Shaping a minibinder for a DUF5714 domain-containing protein

How do you grip a surface where greasy side chains, charged groups and exposed backbone lie side by side? A binder has to cover the nonpolar parts while compensating the polar ones for the water they lose. That is the problem at this site on our target, a DUF5714 domain-containing protein.

Here is the target: MDEKYKLIKNECLNSNTRNPIELILSIMKKDYINIHGPEHHVLDGSCFLTTMHNAGVEFDLDKALDEMIVRGQKMPGATCGQWGMCGSSASVGAALAIVHETGPLSNNQYYKDNLSYVSKALGKLADVGGPRCCKRNAFLSILTAIDFVNEQYGIKLTKQEVKCIFSNKNKQCIGMRCPFYKDESND

And here is the starting binder, 65 residues forming three helices: QSEDEARAERVFRRFARAAEEAGPASYVAAMERRMERDGLSFSDLSESEQEFYLRFLRRAEEEEQ

In silico complex, binder last:
């Protein structure tokens, strides 16, 4: 297992939050997480899995995080630019699929729900447009997922307003076009 | 009765129990939104879904009074 993914898993296992935005922000600040990078294929879904578990959804989080690491590493890079997809949305969709125990032959509500979630998340990304930003995409994918599971299943994940702290480190930042751009772009 | 149905039942119970901790009204609202979204009636729900819906509805009504 890549050292980075062990670190992500450990942060998740040590967290008790129901707020996946709080969790992902704390991990995004770590030196081993790049502004843009394929680690988001694991990170984004891992944070969401963790908060579902902390909200009372009963499953083996340790095993679920191991599976998230496997699935995230199978996702190719550049999907949003070259495939009309998003690795972040796919990561969170995989987190749902893990908890839903769905596979390609599943014929139940949860197979449908996985795809409905990803459809909504991709719509949010499309509304903003490019160039891609792994931070923006993570925030959009996760915020969409919080609303989706709370509305769909009646559980209570929490969230917070996102004011991005990565704009100064991001050469591709779109500034005011991003819904998370910090109004007071100060230190 | 299939393995797919058994998995779906297990998953349903996981979320329903988490929703019970969140509050019965939250679960009732979620189920009613799903029924409206998908064009489902109460009779279209599984036996477990019907059981949890009625139980949570009764508890939500009791809390409102």
């Amino acid at each position: 297992m890549d050292e980075k993914y062990k670190l992500i898993k450990n942060e998740c296992l040590n967290s008790n939050t129901r707020n996946p935005i709080e969790l992902i922000l704390s991990i995004m600040k770590k030196d081993y997480i790049n502004i843009h990078g394929p680690e988001h294929h694991v990170l984004d879904g891992s944070c969401f899995l963790t908060t579902m578990h902390n909200a009372g959804v009963e499953f083996d989080l340790d095993k679920a995080l191991d599976e998230m690491i496997v699935r995230g590493q199978k996702m190719p890079g550049a999907t949003c630019g070259q495939w009309g997809m998003c690795g972040s949305s796919a990561s969170v969709g995989a987190a749902l699929a893990i908890v839903h125990e769905t596979g390609p032959l599943s014929n139940n509500q949860y197979y449908k729900d996985n795809l409905s979630y990803v459809s909504k998340a991709l719509g949010k990304l499309a509304d903003v447009g490019g160039p891609r930003c792994c931070k923006r995409n993570a925030f959009l994918s996760i915020l969409t997922a919080i609303d989706f599971v709370n509305e769909q299943y009646g559980i209570k994940l929490t969230k917070q307003e996102v004011k991005c702290i990565f704009s100064n480190k991001n050469k591709q930042c779109i500034g005011m076009r991003c819904p998370f751009y910090k109004d007071e772009s100060n230190d | 009765q299939s393995e797919d149905e058994a998995r779906a039942e297990r998953v349903f119970r996981r979320f329903a129990r988490a929703a019970e901790e969140a509050g019965p009204a939250s679960y009732v609202a979620a189920m009613e939104r799903r029924m409206e979204r998908d064009g489902l009636s109460f009779s279209d729900l599984s036996e477990s879904e019907q059981e949890f819906y009625l139980r949570f509805l009764r508890r939500a009504e009791e809390e409102e009074q």

The structures, and every judgment of whether binding rises, falls or holds, are computed rather than measured. In each round, a script makes replacements in the binder that is currently the running best.

Round one is Val11→Ala/Phe12→Trp/Arg14→Leu, all in helix 1. Val11 rests against target His100 and Tyr110, and the backbone of Phe12 hydrogen-bonds to that tyrosine. Arg14 bonds to the target backbone at Glu58 and Val99 and forms a salt bridge with Glu101. The predicted verdict is an impaired binder. No reliable pose emerges, though leucine cannot supply arginine's polar bonds, which may contribute.

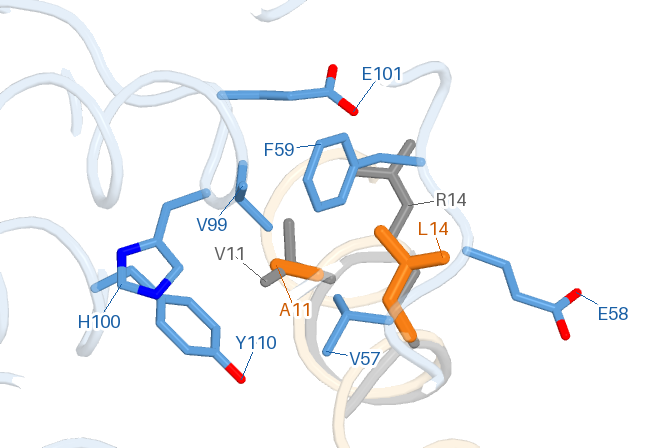
Arg14→Leu and Val11→Ala, with old side chains gray, new ones orange, and target residues including Glu58, His100, Glu101 and Tyr110 blue. Each close-up shows one of several predicted models, with close polar atoms joined by dashes; the text counts only contacts that most of the models share.

Round two is Ala8→Phe/Phe12→Tyr/Ala18→Lys, along the same helix. Ala8 touches target Asn108 and Tyr110, Phe12 makes its backbone bond, and Ala18 lies against target Gly56 and Val57. The modelled interaction suffers badly. The binder cannot be placed with confidence, perhaps because large side chains do not fit where the alanines sit.

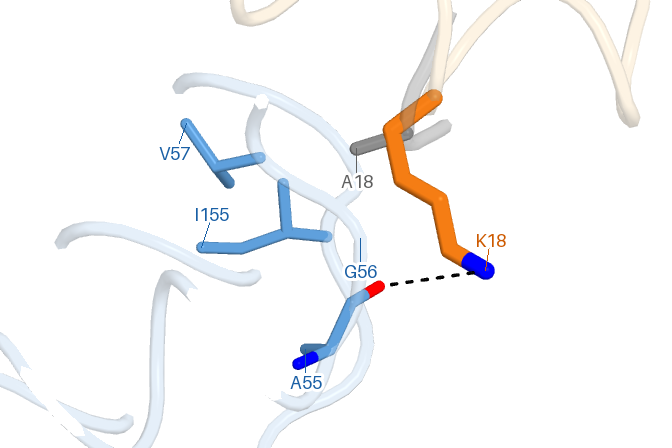
Ala18→Lys beside target Ala55, Gly56, Val57 and Ile155.

Round three is Phe12→Tyr/Phe15→Lys/Ala18→Ser. Between the Phe12 and Ala18 contacts we just met, Phe15 nestles among target Met52, Val57, Val99, His100, Tyr153 and Ile155. Honestly, in the prediction this looks like a big step backward. There is no dependable pose, but burying lysine's charge in that largely nonpolar pocket would probably be costly.

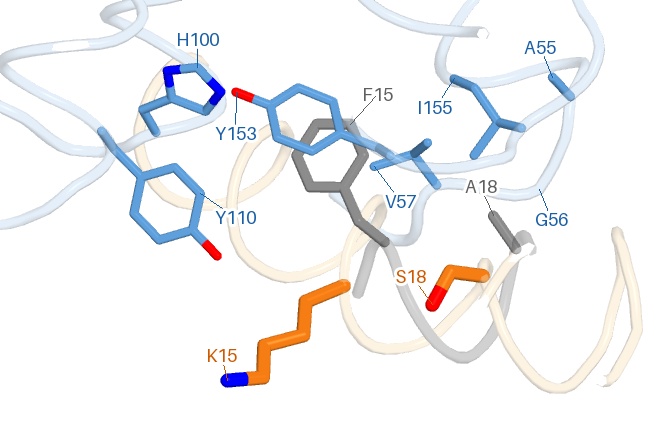
Phe15→Lys and Ala18→Ser laid onto the earlier pose, near target Gly56, Val57, His100 and Tyr153.

Round four is Ala18→Gly/Tyr27→Phe/Glu64→Ala. Ala18 meets target Gly56 and Val57, Tyr27 in helix 2 grazes target Tyr153 and Gly154, and Glu64 in helix 3 has no lasting contact. In this model, the replacements leave the binder better at binding, and it becomes the running best.

Gly18 now makes a backbone-to-backbone hydrogen bond with target Gly56, and binder Arg14 gains one with target Glu58. Binder Arg17 also settles against that glutamate, while Ala19 eases off target Gly154. Contacts at binder positions 27 and 64 are unchanged. Losing a methyl group plausibly lets the backbones approach, although glycine is not tested alone.

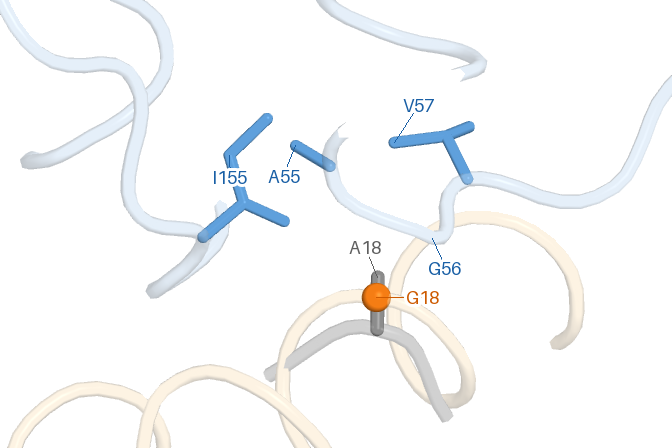
Ala18→Gly next to target Ala55, Gly56, Val57 and Ile155.

Round five is Phe15→Trp/Ala19→Lys/Asp38→Ser. Phe15 fills its pocket, Ala19 skims target Tyr153 through Ile155, and Asp38 in helix 2 brushes target Lys112. Set against the running best, the variant's predicted binding is judged far worse. Its placement is uncertain. Tryptophan may be too large for the pocket, or lysine may crowd the rim.

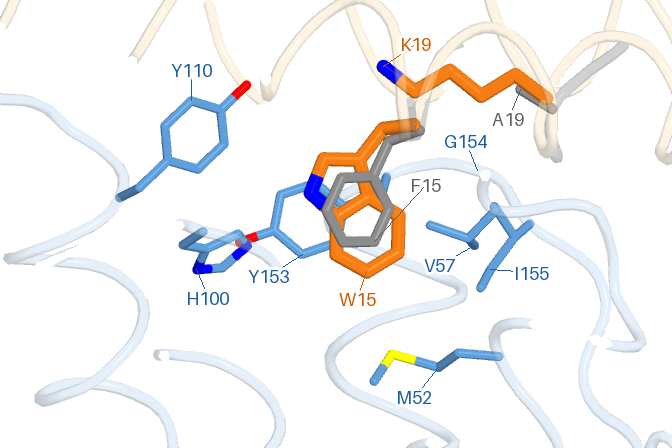
Phe15→Trp and Ala19→Lys among target Met52, Val57, Tyr153, Gly154 and Ile155.

Round six is Glu21→Ser/Ala30→Thr/Arg37→Leu. Glu21 in helix 1 lightly meets target Ala55 and Gly56. In helix 2, Ala30 sits on target Tyr153, and Arg37 pairs with target Asp113 and bonds to Gln152. Versus the running best, this is predicted to be a much weaker binder.

Ser21 keeps the light touch and Thr30 spreads across target Gln152 through Gly154, but Leu37 has no steady partner. Binder Arg34 loses target Gln109, and binder Ser26 no longer nestles against target Gly154. The lost polar bonds may outweigh threonine's wider contact, or threonine may itself displace the helix.

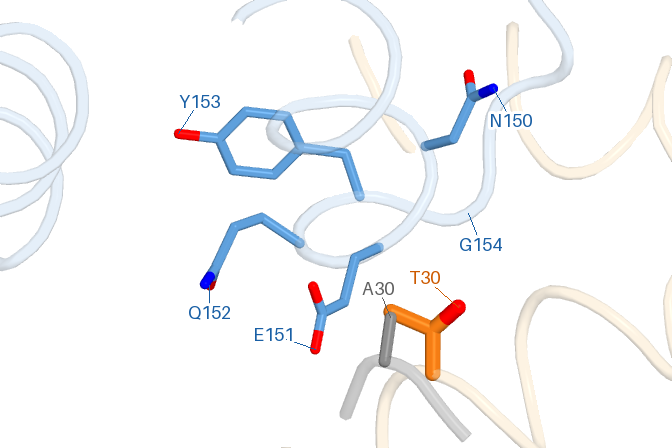
Ala30→Thr facing target Asn150 through Gly154.

Round seven is Ser26→Ala/Asp38→Glu/Glu49→Gln. Ser26 in helix 2 touches target Gly154 and hydrogen-bonds to its backbone. Asp38 just reaches target Lys112, as Glu49 in helix 3 does target Gln109. The computed verdict is an improved binder, and all three replacements carry forward.

Ala26 stays against the glycine without the bond, Glu38 grazes target Gln109, and Gln49 makes no stable contact. The contacts do not clearly explain the gain. Alanine's preference for helices is one possibility.

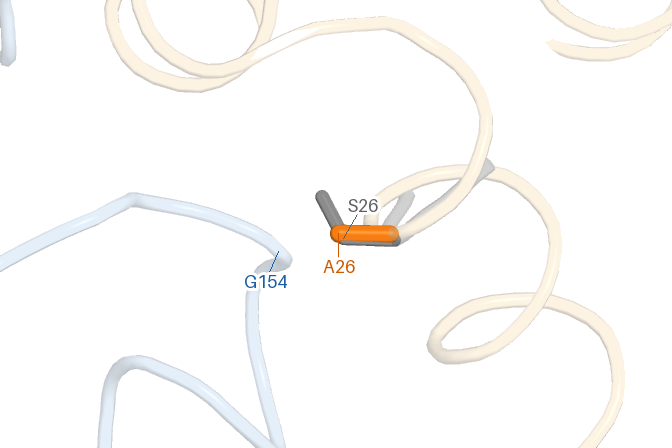
Ser26→Ala beside target Gly154.

Round eight is Ala26→Ser/Met31→Phe/Gln49→Glu. Ala26 rests on target Gly154, while neither Met31 in helix 2 nor Gln49 steadily engages the target. The predicted interaction suffers. Ser26 recovers its hydrogen bond, and the other two stay off the interface. So an added bond does not guarantee progress, although Phe31 could also be disturbing the binder's own packing.

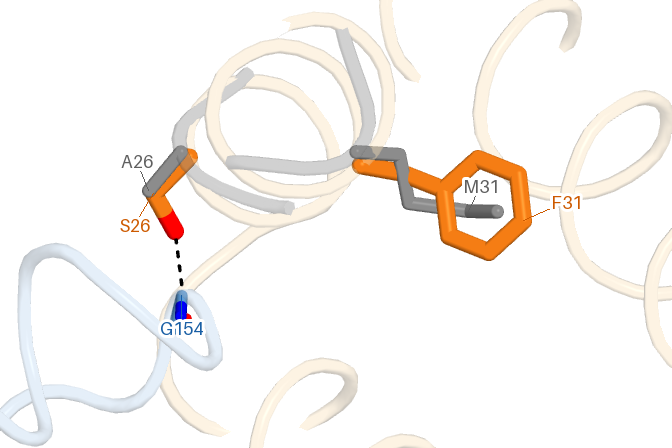
Ala26→Ser and Met31→Phe, shown with target Gly154.

Round nine is Val11→Lys/Phe27→Leu/Ala30→Arg. Val11 contacts target His100 and Tyr110, Phe27 skims target Tyr153 and Gly154, and Ala30 lies on that same Tyr153. Frankly, the modelled mutant looks like a major setback. No trustworthy complex results. Long, charged side chains may be poor substitutes for compact nonpolar ones against these rings.

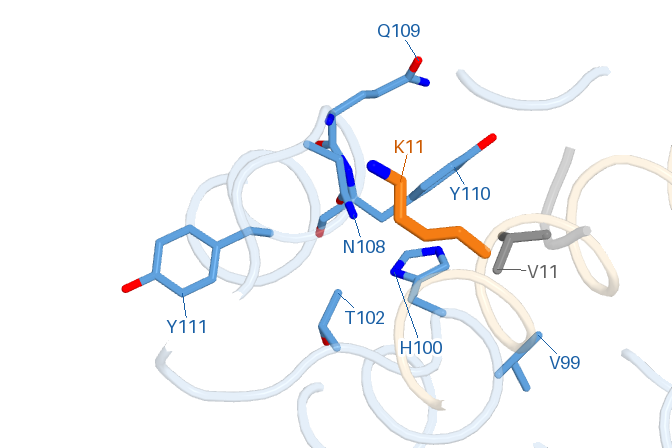
Val11→Lys superimposed on the earlier pose, near target His100, Asn108 and Tyr110.

Round ten is Arg14→Phe/Ala19→Tyr/Ala22→Gln. Arg14 holds target Glu58, Val99 and Glu101, Ala19 brushes the pocket rim, and Ala22, late in helix 1, meets target Ile155 and Lys156. In this model, the binder appears far worse at binding. Its pose is unresolved, but phenylalanine cannot reproduce arginine's side-chain bonds, and bulk at the two alanine sites may add to the trouble.

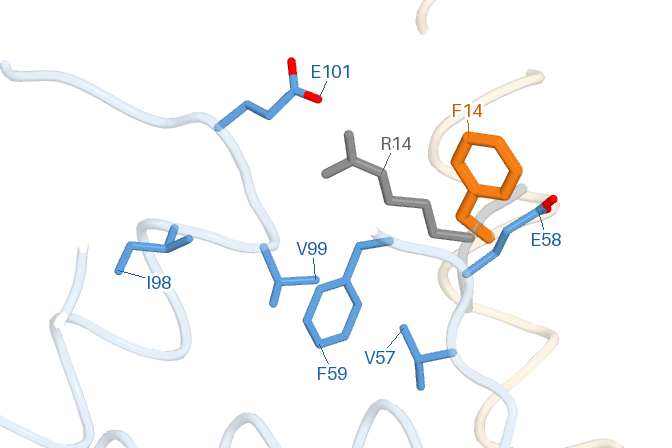
Arg14→Phe laid onto the earlier pose, beside target Glu58, Val99 and Glu101.

Round eleven is Ala22→Val/Arg34→Tyr/Glu38→Gln. Ala22 touches target Ile155 and Lys156. Arg34 in helix 2 leans on and hydrogen-bonds to target Gln109, which binder Glu38 only grazes. Compared with the running best, computed binding is judged much worse.

Val22 keeps the same neighbors, Tyr34 keeps the contact but loses the bond, and Gln38 brushes target Lys112. The missing bond and valine's poor fit to helices may both matter, though the contacts change little for so large a drop.

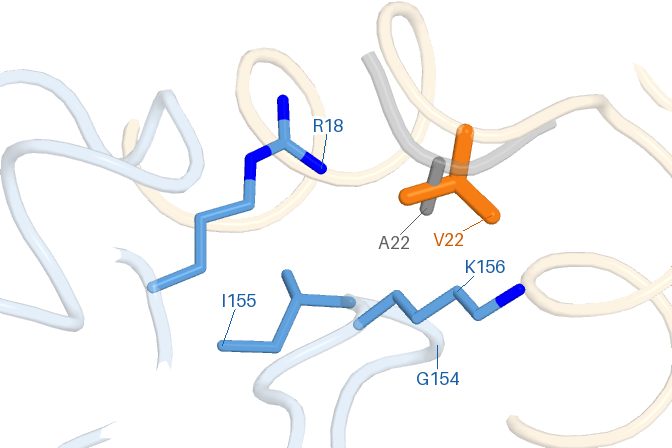
Ala22→Val near target Arg18, Gly154, Ile155 and Lys156.

Round twelve is Arg7→Tyr/Arg14→Lys/Ala30→Val. Arg7 in helix 1 just reaches target Glu101, Arg14 bridges to it while holding the target backbone, and Ala30 meets target Tyr153. Next to the running best, the variant is expected to bind far more weakly. It finds no convincing pose. Lysine keeps the charge but lacks arginine's broad array of hydrogen-bond donors, and valine may crowd the target tyrosine.

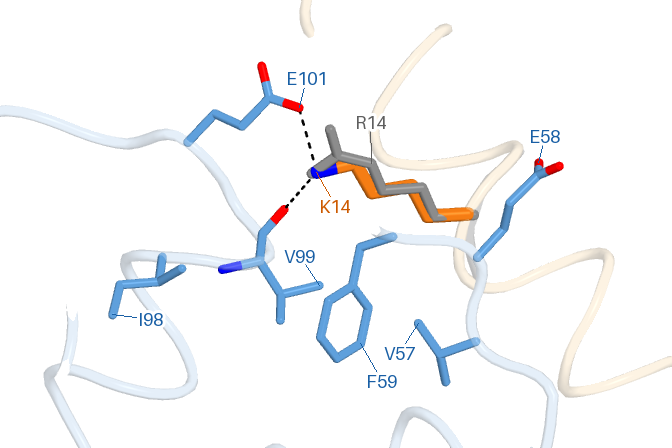
Arg14→Lys with target Glu58, Val99 and Glu101.

Round thirteen is Arg7→Leu/Arg14→Asn/Phe15→Gln. Arg7 grazes target Glu101, Arg14 makes its polar network, and Phe15 occupies the neighboring pocket. The predicted verdict is a severely impaired binder. We have no reliable contacts to read, but asparagine is probably too short for the network and glutamine too polar for the pocket.

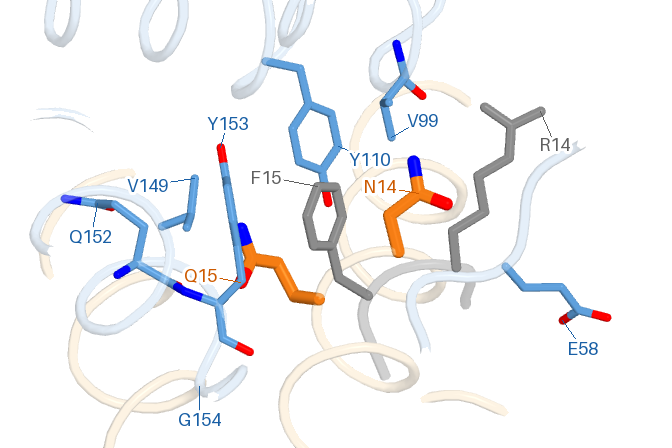
Arg14→Asn and Phe15→Gln overlaid on the earlier pose, with target Glu58, Val99, Tyr110 and Tyr153.

Round fourteen is Phe15→Lys/Ala26→Gln/Arg33→His. Phe15 sits in the pocket, Ala26 touches target Gly154, and Arg33 in helix 2 bonds to the backbone of target Glu151. The computed interaction suffers greatly, and the binder's position is left in doubt. As in round three, a charge in the pocket is a reasonable suspect, though the other replacements could contribute.

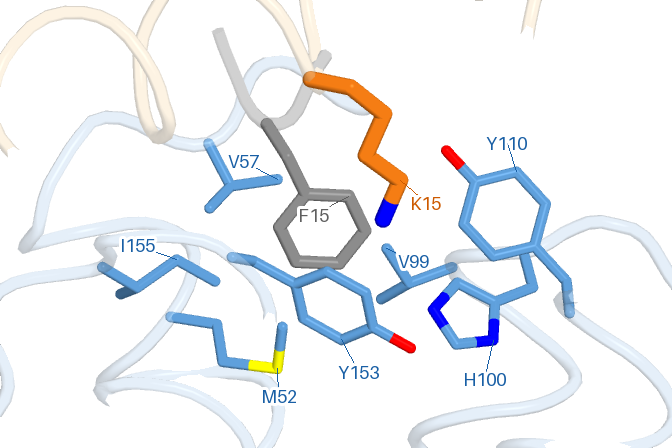
Phe15→Lys among target Met52, Val57, Val99, Tyr153 and Ile155.

Round fifteen is Arg10→Trp/Arg14→Lys/Ala30→Leu. Both helix 1 arginines form salt bridges with target Glu101, and Ala30 rests on target Tyr153. Honestly, the prediction looks like a long step backward.

Trp10 offers the glutamate a hydrogen bond instead. Lys14 retains the salt bridge and the bond to target Val99, but loses arginine's snug packing and its side-chain bond to the backbone of target Glu58. Leu30 still meets the tyrosine. Binder Ala19 regains target Gly154, yet Phe15 loses target Ile155, and binder Asp4 and Arg34 lose bonds to target Asn108 and Gln109. This suggests a shift across the interface, with charge alone unable to preserve the fit.

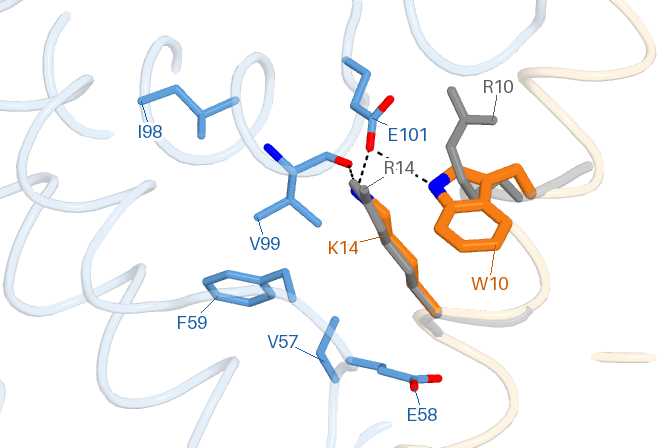
Arg14→Lys and Arg10→Trp near target Glu58, Val99 and Glu101.

Round sixteen is Asp4→Val/Arg14→Leu/Glu38→His. Asp4, early in helix 1, bonds to target Asn108 and the backbone of Asn107. Arg14 holds its usual partners, and Glu38 skims target Gln109. In the model, these replacements leave the binder much worse at binding. No clear pose appears, and the two nonpolar side chains would likely leave polar target groups unsatisfied.

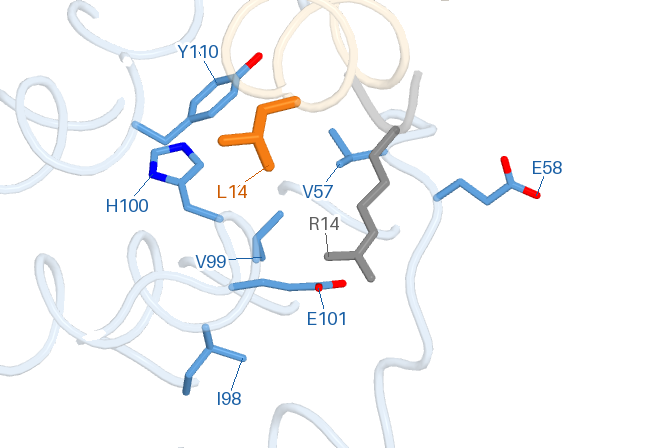
Arg14→Leu placed on the earlier pose, near target Glu58, Val99 and Glu101.

Round seventeen is Asp4→Glu/Arg7→Glu/Arg10→Tyr. Asp4 engages the two target asparagines, while Arg7 brushes target Glu101 and Arg10 pairs with it. Weighed against the running best, predicted binding is judged far worse. The geometry is uncertain, but removing two positive charges and adding a negative one near that glutamate could turn attraction into repulsion.

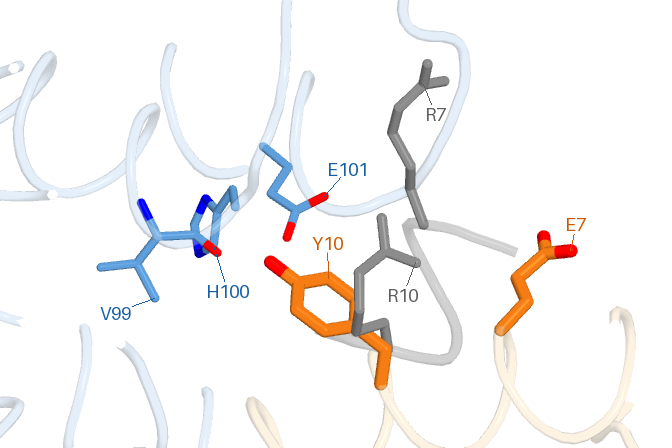
Arg10→Tyr and Arg7→Glu laid onto the earlier pose, with target Val99, His100 and Glu101.

Round eighteen is Ala6→Arg/Asp44→Glu/Phe52→Ile, in helix 1, a loop and helix 3, respectively. None of the old residues has a persistent target contact. Versus the running best, this is probably the stronger binder by computation, and it is kept. The new residues make no steady contact either, so direct contacts do not explain the gain. An effect on the binder's fold or charge is possible.

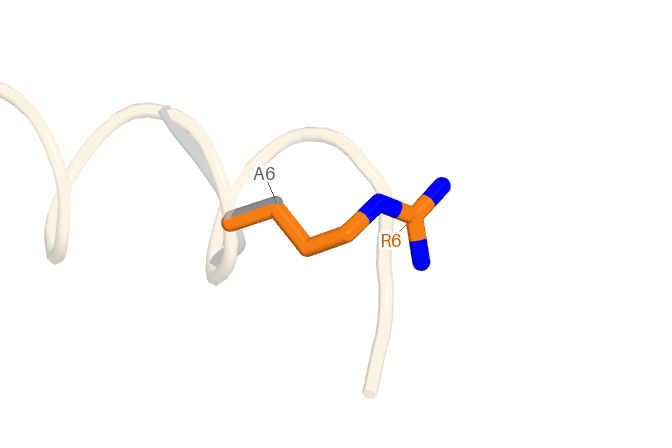
Ala6→Arg, with no target residue close enough to draw.

That variant is the overall best, predicted to bind far better than the start, with a confidently modelled interface. It carries Ala6→Arg/Ala18→Gly/Ser26→Ala/Tyr27→Phe/Asp38→Glu/Asp44→Glu/Glu49→Gln/Phe52→Ile/Glu64→Ala.

Here is its sequence: QSEDERRAERVFRRFARGAEEAGPAAFVAAMERRMEREGLSFSELSESQQEIYLRFLRRAEEEAQ

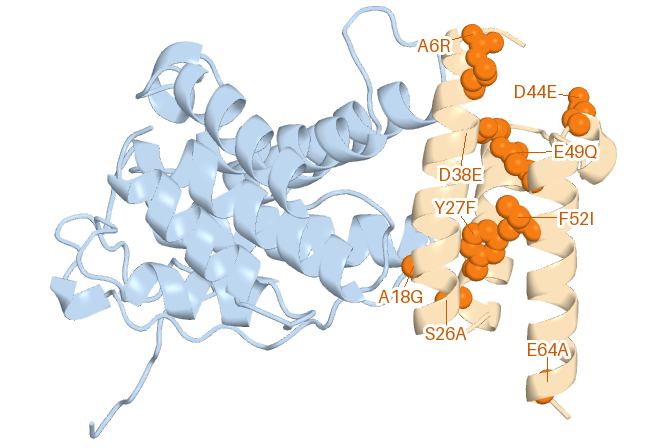
The final complex, with the target pale blue, the binder pale orange and side chains that differ from the start as orange spheres.

So what does this target want? Because replacements always come in groups, each position's role is an inference. The predictions favor a helix 1 built around Phe15, a nonpolar ring in the pocket, and Arg14, which joins target Glu101 to the backbone of target Glu58 and Val99. Around them, they favor a positive Arg10 facing target Glu101, a compact nonpolar Val11 against target His100 and Tyr110, and a short polar Asp4 at target Asn107 and Asn108.

Where the chains come close, the predictions favor small binder residues: glycine at 18 and alanine at 19, 22, 26 and 30. On helix 2, they favor the long hydrogen-bond donors Arg33, Arg34 and Arg37, reaching target Glu151, Gln109 and Gln152, respectively. They argue against charge, polarity or extra bulk in the pocket, against substitutes for Arg14, even lysine, and against acids facing target Glu101 or larger side chains at those closely fitted positions.